Mutating a nanobody against thioredoxin

Target, thioredoxin: MSLKFTDENFEQEVIKADTLVLVDFYADWCGPCKMMAPVIDELSSDFEGTIKVGKLNVDNSPATSSKYKVMTIPTLLFIKNGEVVDTIIGVVPKATLVEKINSFK

Starting binder, a 122-residue nanobody: EVQLVESGGGLVQPGGSLTLSCAASGSTFSAYAMAWYRQAPGKKRELVAGIFNDGYALYMDSVKGRFTISRDNAKNSVYLQMNSLRAEDTAVYYCAAFPISSYSYSGDEEYWGQGTLVTVSS

Modelled complex:
């Protein structure tokens, strides 16, 4: 089960995190986002205790999506020490995400 | 542009099996992640299964162990083998193609088929 990130908890859960955080920006109306959701859930389970993996609904948390200038979804942000270290726009295979996680953790 | 044509739907009794097929034309198939979605009357469209160009497959929990998604990049086709069908599997099933990020410079749009009806009824 992946984490739920919101405008209200983003500072504490993502920015102040001691680990790499992977954030999936999505919306309920977004078809390709639905394909990414199970991938994100698997990554959260696979890396439990090592990194944080979660999702942010752009309709429910517009301040955060605006702050990071997320203009298309799905968008995946890799955040380390409060800074974006990588961005992936669109659908992406799990194996690619695993490689990127390992390179930044 | 990609065109997607589903086939294989029909009426089947509970416990039965069907194989859905989706043929793609018009673009490089290997640049897309492929998925099956379904929509039952009065329900929102939901992901059933997906398969990436490297063969990684994923499934919704209620179909795990019963459905198998596969793709044949040489034939530009994706398949959904549905076994042990239940009444709740009744829906219109849609094939979808989503461009993969590392190939985003070709294609760039998602595509959907017209749907094929699966009815599970005794």
């Amino acid at each position: 089960m992946s984490l739920k990130f919101t405008d209200e908890n983003f500072e504490q859960e993502v920015i102040k995190a001691d680990t790499l955080v992977l954030v999936d920006f999505y919306a309920d109306w977004c078809g390709p986002c639905k394909m990414m959701a199970p991938v994100i859930d698997e990554l959260s389970s696979d890396f439990e205790g090592t990194i944080k993996v979660g999702k942010l609904n752009v309709d429910n948390s517009p301040a955060t999506s605006s702050k990071y200038k997320v203009m298309t979804i799905p968008t995946l942000l890799f955040i380390k020490n409060g800074e974006v270290v990588d961005t992936i726009i669109g659908v992406v295979p799990k194996a690619t995400l695993v490689e990127k996680i390992n390179s930044f953790k | 542009e990609v065109q997607l044509v589903e086939s294989g739907g029909g009426l089947v009794q509970p416990g039965g099996s069907l194989t859905l097929s989706c043929a793609a034309s018009g673009s490089t198939f290997s640049a897309y992640a492929m998925a099956w979605y379904r929509q039952a009357p009065g329900k929102k469209r939901e992901l059933v299964a997906g398969i990436f160009n490297d063969g990684y497959a994923l499934y919704m929990d209620s179909v795990k162990g019963r459905f198998t998604i596969s793709r044949d990049n040489a034939k530009n086709s994706v398949y959904l083998q549905m076994n042990s069908l239940r009444a709740e599997d009744t829906a219109v099933y849609y094939c979808a193609a989503f461009p993969i990020s590392s190939y985003s410079y070709s294609g760039d749009e998602e595509y959907w088929g017209q749907g094929t009806l699966v009815t599970v009824s005794s």

The site was a mostly hydrophobic patch, running from thioredoxin's helical residues G31, P32, M35, M36, P38 and V39 to its strand residue I89 and the G90 to P93 loop. The nanobody met it mainly with F52, Y56 and L58 in CDR2 and F98, I100 and S101 in CDR3 (numbered sequentially, not by an antibody scheme). All structures and outcomes here were computed, and none was measured.

The first mutant, S101D in CDR3, was strongly disfavored by the calculation. The serine had lain against target G90, with hydrogen bonds to the backbone of I89 and V91, whereas the mutant could not be placed reliably. A negative charge was probably costly so near backbone carbonyls.

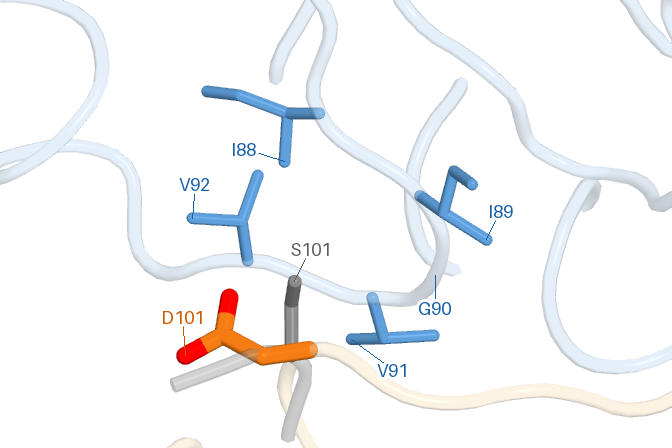
S101D beside target I89, G90 and V91, with the old side chain gray, the new one orange and target residues blue. These views use one predicted model apiece and draw its polar contacts as dashes; the text follows the consensus of the predictions, so the two can differ.

G50W in CDR2 also underperformed badly in silico. The glycine had only grazed target M35, and tryptophan left no credible binding mode, perhaps because there was no room for an indole ring.

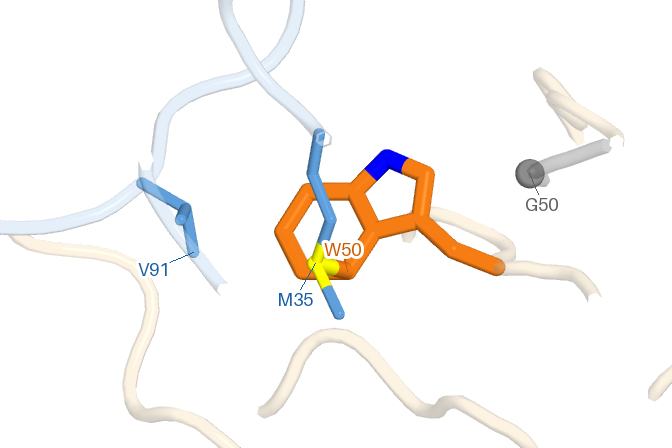
G50W with target M35 and V91.

With F52H, predicted affinity was far lower. The phenylalanine had bridged the target's helix (M35, M36, V39) and loop (V91, V92, P93). Histidine gave no dependable complex, suggesting that a smaller, polar ring suited this greasy surface poorly.

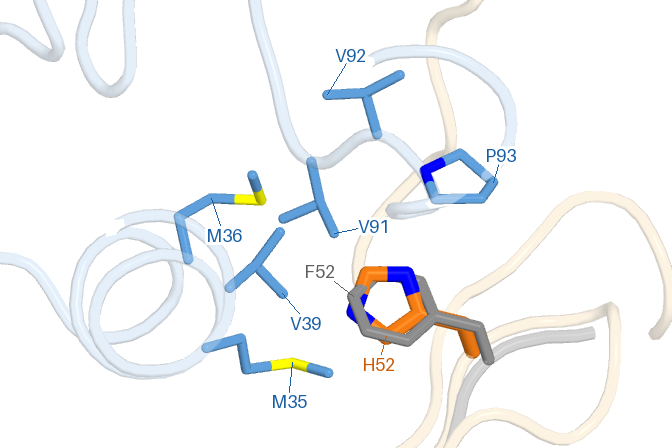
F52H among target M35, M36, V39 and V91 to P93.

Combining F52W, S101A and S102T had a large negative predicted effect. Binder S102 had made no lasting contact, but the other two positions sat in the interface, and the mutant's placement was uncertain. Tryptophan may have been too bulky between helix and loop, although no mutation was isolated.

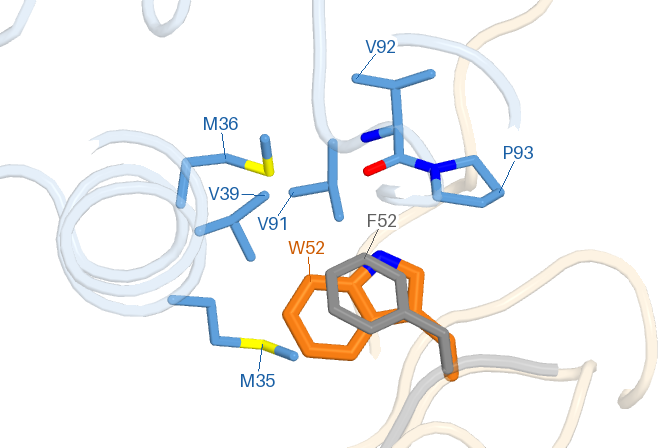
F52W with target M35, V39, V91 and P93.

F98Y in CDR3 weakened the modelled interaction. The ring stayed on target P32 and M35 but left G31. Elsewhere, binder A33 lost target M35, while binder Y56 and L58 picked up target V39 and M35, respectively. The added hydroxyl may have nudged the nanobody out of a snug fit.

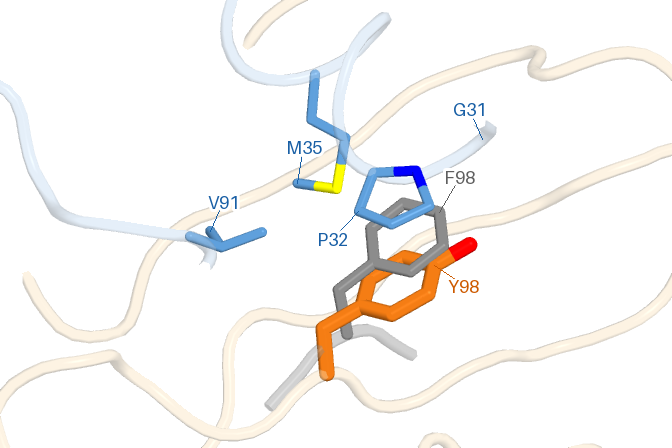
F98Y beside target G31, P32 and M35.

The calculation heavily disfavored F52R with Y56V and F98L. No convincing complex emerged. Arginine put a charge at the hydrophobic center, valine removed a tyrosine that had hydrogen-bonded to target E42 and leaned on K94, and leucine replaced the ring over target P32. Any of these could have contributed.

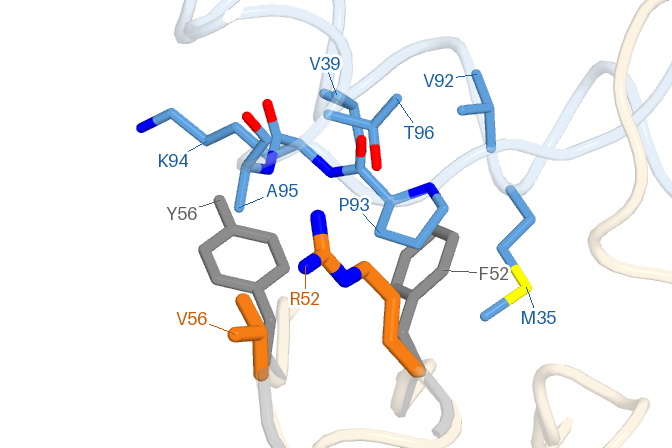
F52R and Y56V, laid onto the earlier design's pose, near target M35, V39, P93 and K94.

L58V in CDR2 outperformed the starting design in silico. Both side chains rested on target P38, so the contacts did not explain the gain. The mutation was kept, making this the best design so far.

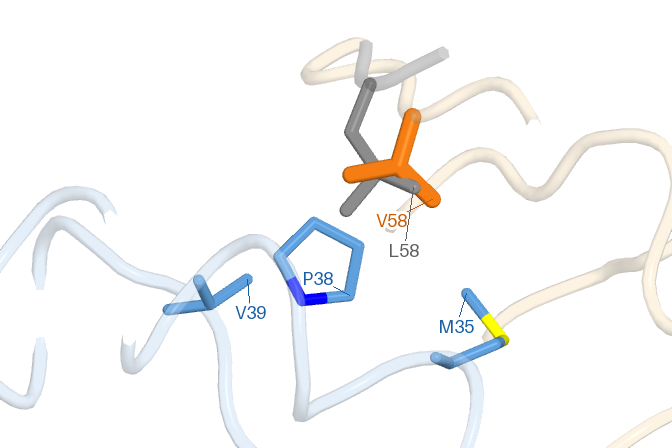
L58V near target M35, P38 and V39.

Adding P99L and D108L in CDR3 raised predicted affinity, and both were carried forward. Binder position 99 only brushed target V91 before and after. D108 had lacked a stable partner, but L108 reached target T72 and I89, and binder E110 settled against target P32. Trading a charge for a hydrophobic contact plausibly helped, though removing the proline could also have reshaped the loop.

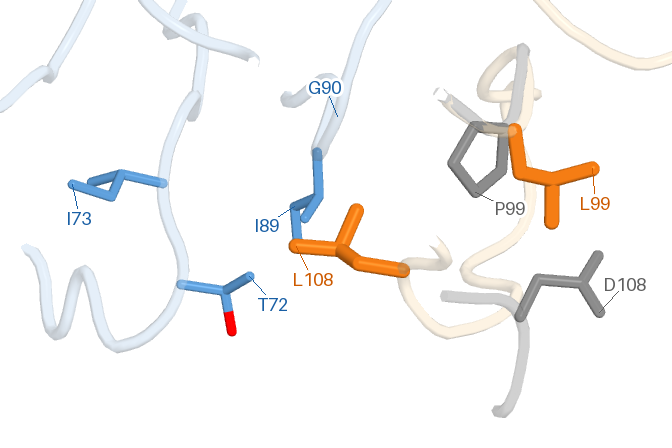
D108L and P99L, with the old binder laid onto the new pose, and target T72, I73, I89 and G90.

On that background, F98L had a negative predicted effect. Phenylalanine by now touched target P32, M35 and V91, and leucine kept those partners, while binder L47 gained target M35 and binder L108 gained target P32. The contacts alone did not account for the drop, but a flat ring may have covered the surface better.

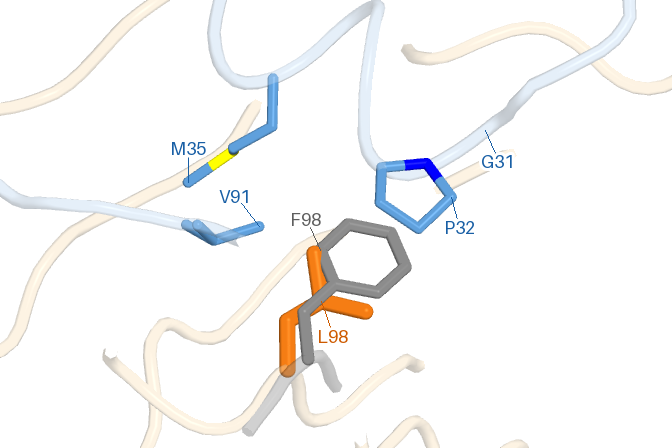
F98L against target P32, M35 and V91.

The mutant carrying G50S, F98M and L99H greatly underperformed the best design so far in silico. It had no well-defined position on the target. Binder G50 and L99 had only skimmed target M35 and V91, respectively, so losing the F98 ring was one suspect, and adding polar groups at the patch's edge was another.

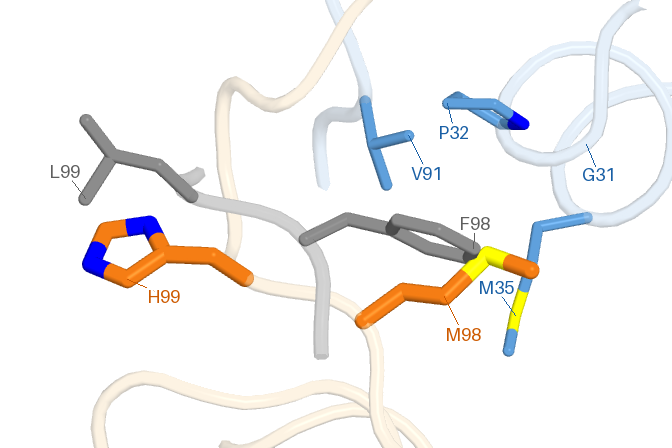
F98M and L99H with target P32, M35 and V91.

Y56W with F98I made the modelled interaction much weaker. Tryptophan lay against target V39 and E42 but lacked tyrosine's hydrogen bond to E42 and its contact with K94. Isoleucine held target P32 and V91 but lost M35. Binder S106 and G107 gained hydrogen bonds to the target's I89 backbone, and binder L108 reached target P32, evidently without making up the difference.

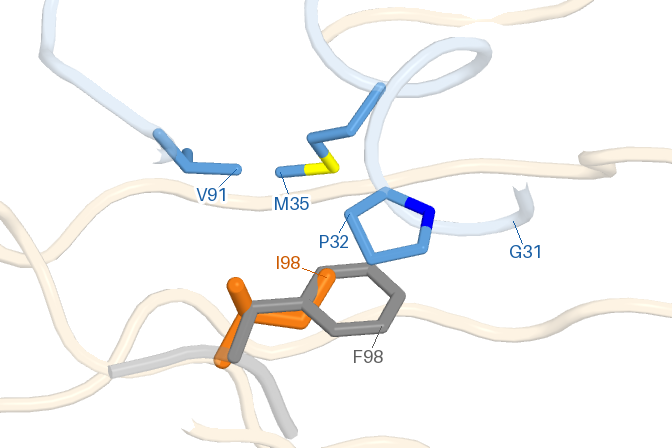
F98I beside target G31, P32, M35 and V91.

Predicted affinity fell sharply with F52L, I100A and L108D. These mutations shrank the central side chain, trimmed the isoleucine lying on target P93, and restored a charge where leucine had met target T72 and I89. No reliable pose remained, possibly because so much hydrophobic surface went at once.

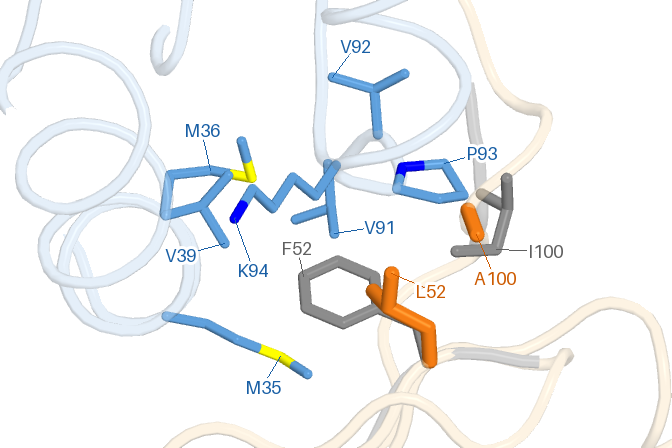
F52L and I100A, laid onto the earlier design's pose, with target M35, V39, V91 and P93.

D54I, I100L and Y103H together were disfavored by the calculation. Binder position 54 lost its faint contact with target P93 and A95, while L100 kept target P93 and added V91. H103 hydrogen-bonded to target E99 and pressed on target K100, which the tyrosine had hardly reached, and binder S106 and G107 bonded to the target's I89 backbone. However, binder F52 lost target M36 and V92, and binder Y56 shifted its packing from target K94 to E42. Gains at the rim may have come at the center's expense.

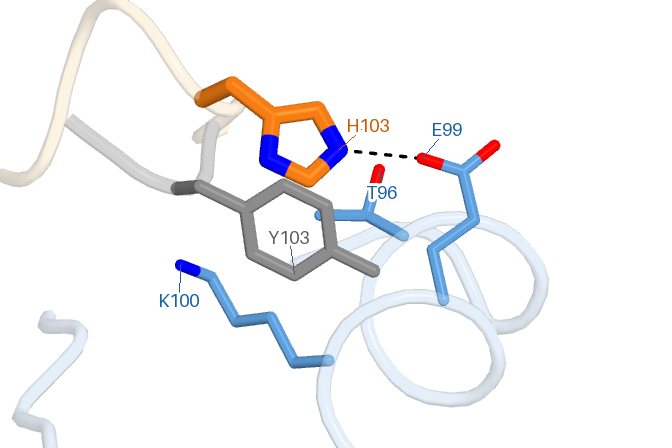
Y103H, with the old binder laid onto the new pose, near target T96, E99 and K100.

For M34F in CDR1 plus F52V, the predicted effect was strongly negative. Binder M34 had scarcely met target M35, and this position normally points into the nanobody's core. The mutant found no trustworthy fit, perhaps because valine could not span helix and loop, or because the core was disturbed.

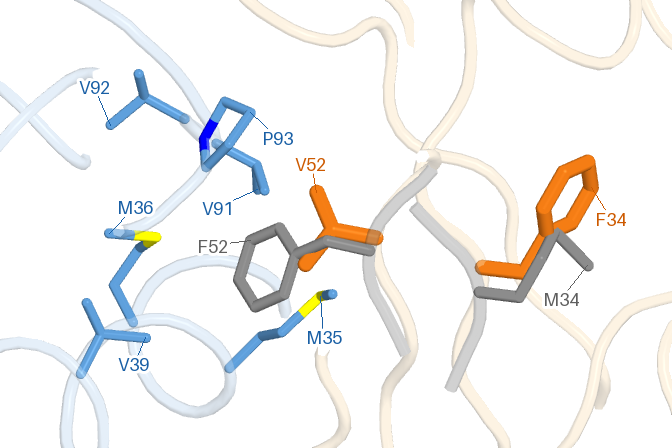
F52V and M34F with target M35, M36, V39 and V91 to P93.

F52M, L99I and Y103R gave much lower predicted affinity. Methionine retained only target M35 and V91, giving up M36, V39, V92 and P93. Binder I99 still just grazed target V91, and R103 lost the tyrosine's marginal contact with target K100. Binder Y56 also came off target K94, and binder E110 off target P32. Thinner packing at the center seemed the likeliest cause, though it was not isolated.

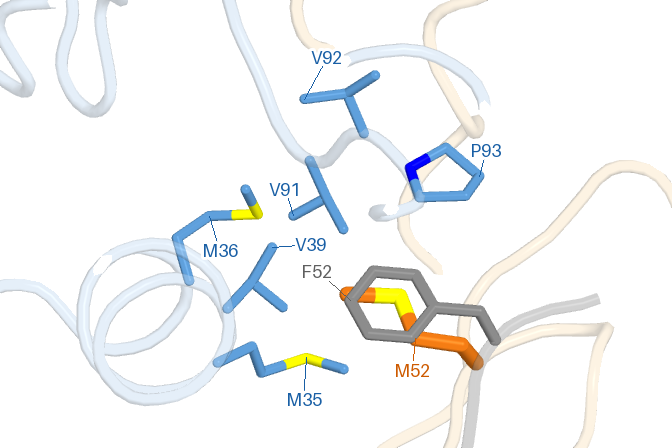
F52M among target M35, M36, V39 and V91 to P93.

The calculation favored Y56S, A57T and S101A together, and all three were kept. Binder S56 gave up target E42 and K94 for a glancing contact with P93, position 57 still had no steady partner, and binder D54 now rested on target P93. A101 lost the hydrogen bond to target I89 but kept the G90 contact and the backbone pairing with V91. The contacts did not clearly explain the gain, but both lost hydrogen bonds were dispensable in this combination. That suggested S101D had suffered from charge or size more than from losing a hydroxyl.

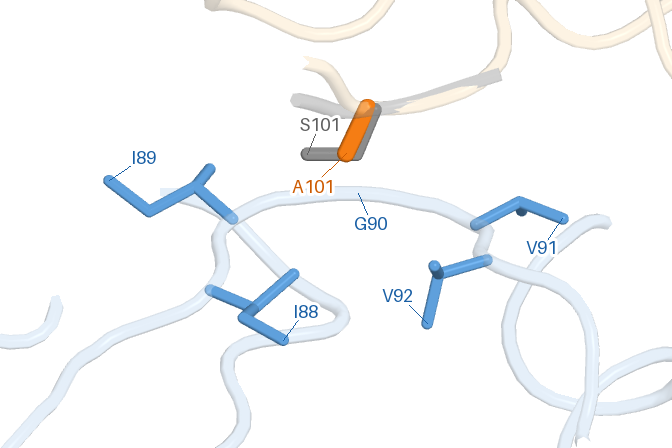
S101A beside target I89, G90 and V91.

I51L, F98D and L99G left the modelled interaction far weaker than in the best design so far. Binder I51 and L99 had only lightly touched target M35 and V91, respectively, whereas aspartate replaced the ring covering target P32, M35 and V91. The complex could not be modelled with confidence, plausibly because of that charge, with glycine perhaps loosening CDR3 as well.

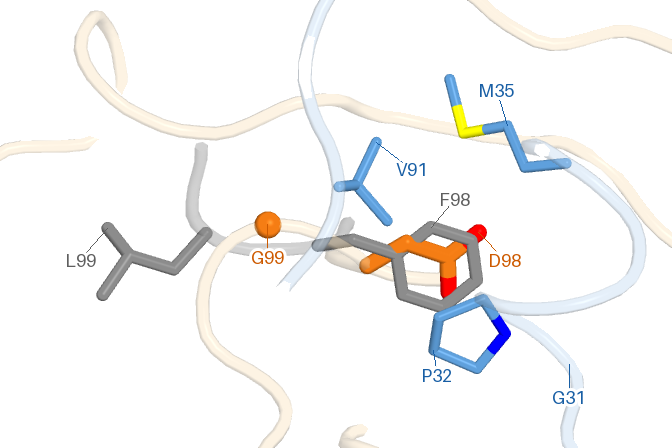
F98D and L99G with target P32, M35 and V91.

The best design overall carried Y56S, A57T, L58V, P99L, S101A and D108L: EVQLVESGGGLVQPGGSLTLSCAASGSTFSAYAMAWYRQAPGKKRELVAGIFNDGSTVYMDSVKGRFTISRDNAKNSVYLQMNSLRAEDTAVYYCAAFLIASYSYSGLEEYWGQGTLVTVSS

It far outperformed the start in silico, and its interface was predicted with confidence. In this model, binder L108 lay on target P32 and P74 instead of T72 and I89, so its partners were not fixed. Binder A33 in CDR1 touched target M35, framework residues Y37 and L47 met target K34, and Y37 also hydrogen-bonded to the target's G31 backbone.

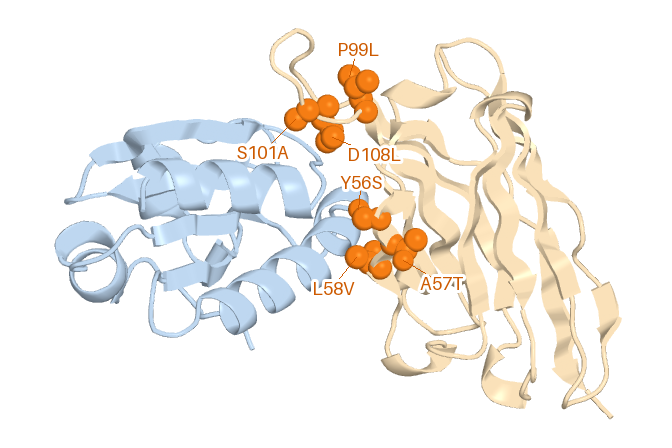
The final complex, with thioredoxin pale blue, the nanobody pale orange and side chains that differ from the start as orange spheres.

For this target, the predictions favored a binder built around two phenylalanines, F52 between the target's helix and loop and F98 over target P32, M35 and V91. Every mutant that replaced either one underperformed, although only F52H, F98Y and F98L were tested alone. The predictions also favored a small, uncharged residue at binder position 101, where the backbone paired with target V91, and aliphatic side chains around the center: V58 on target P38, I100 on target V91 and P93, and leucines at 99 and 108, introduced as a pair. They argued against a bulky residue at binder position 50, charges facing the hydrophobic patch or the target's backbone, and extra hydrogen bonds at the rim when central packing was lost in exchange.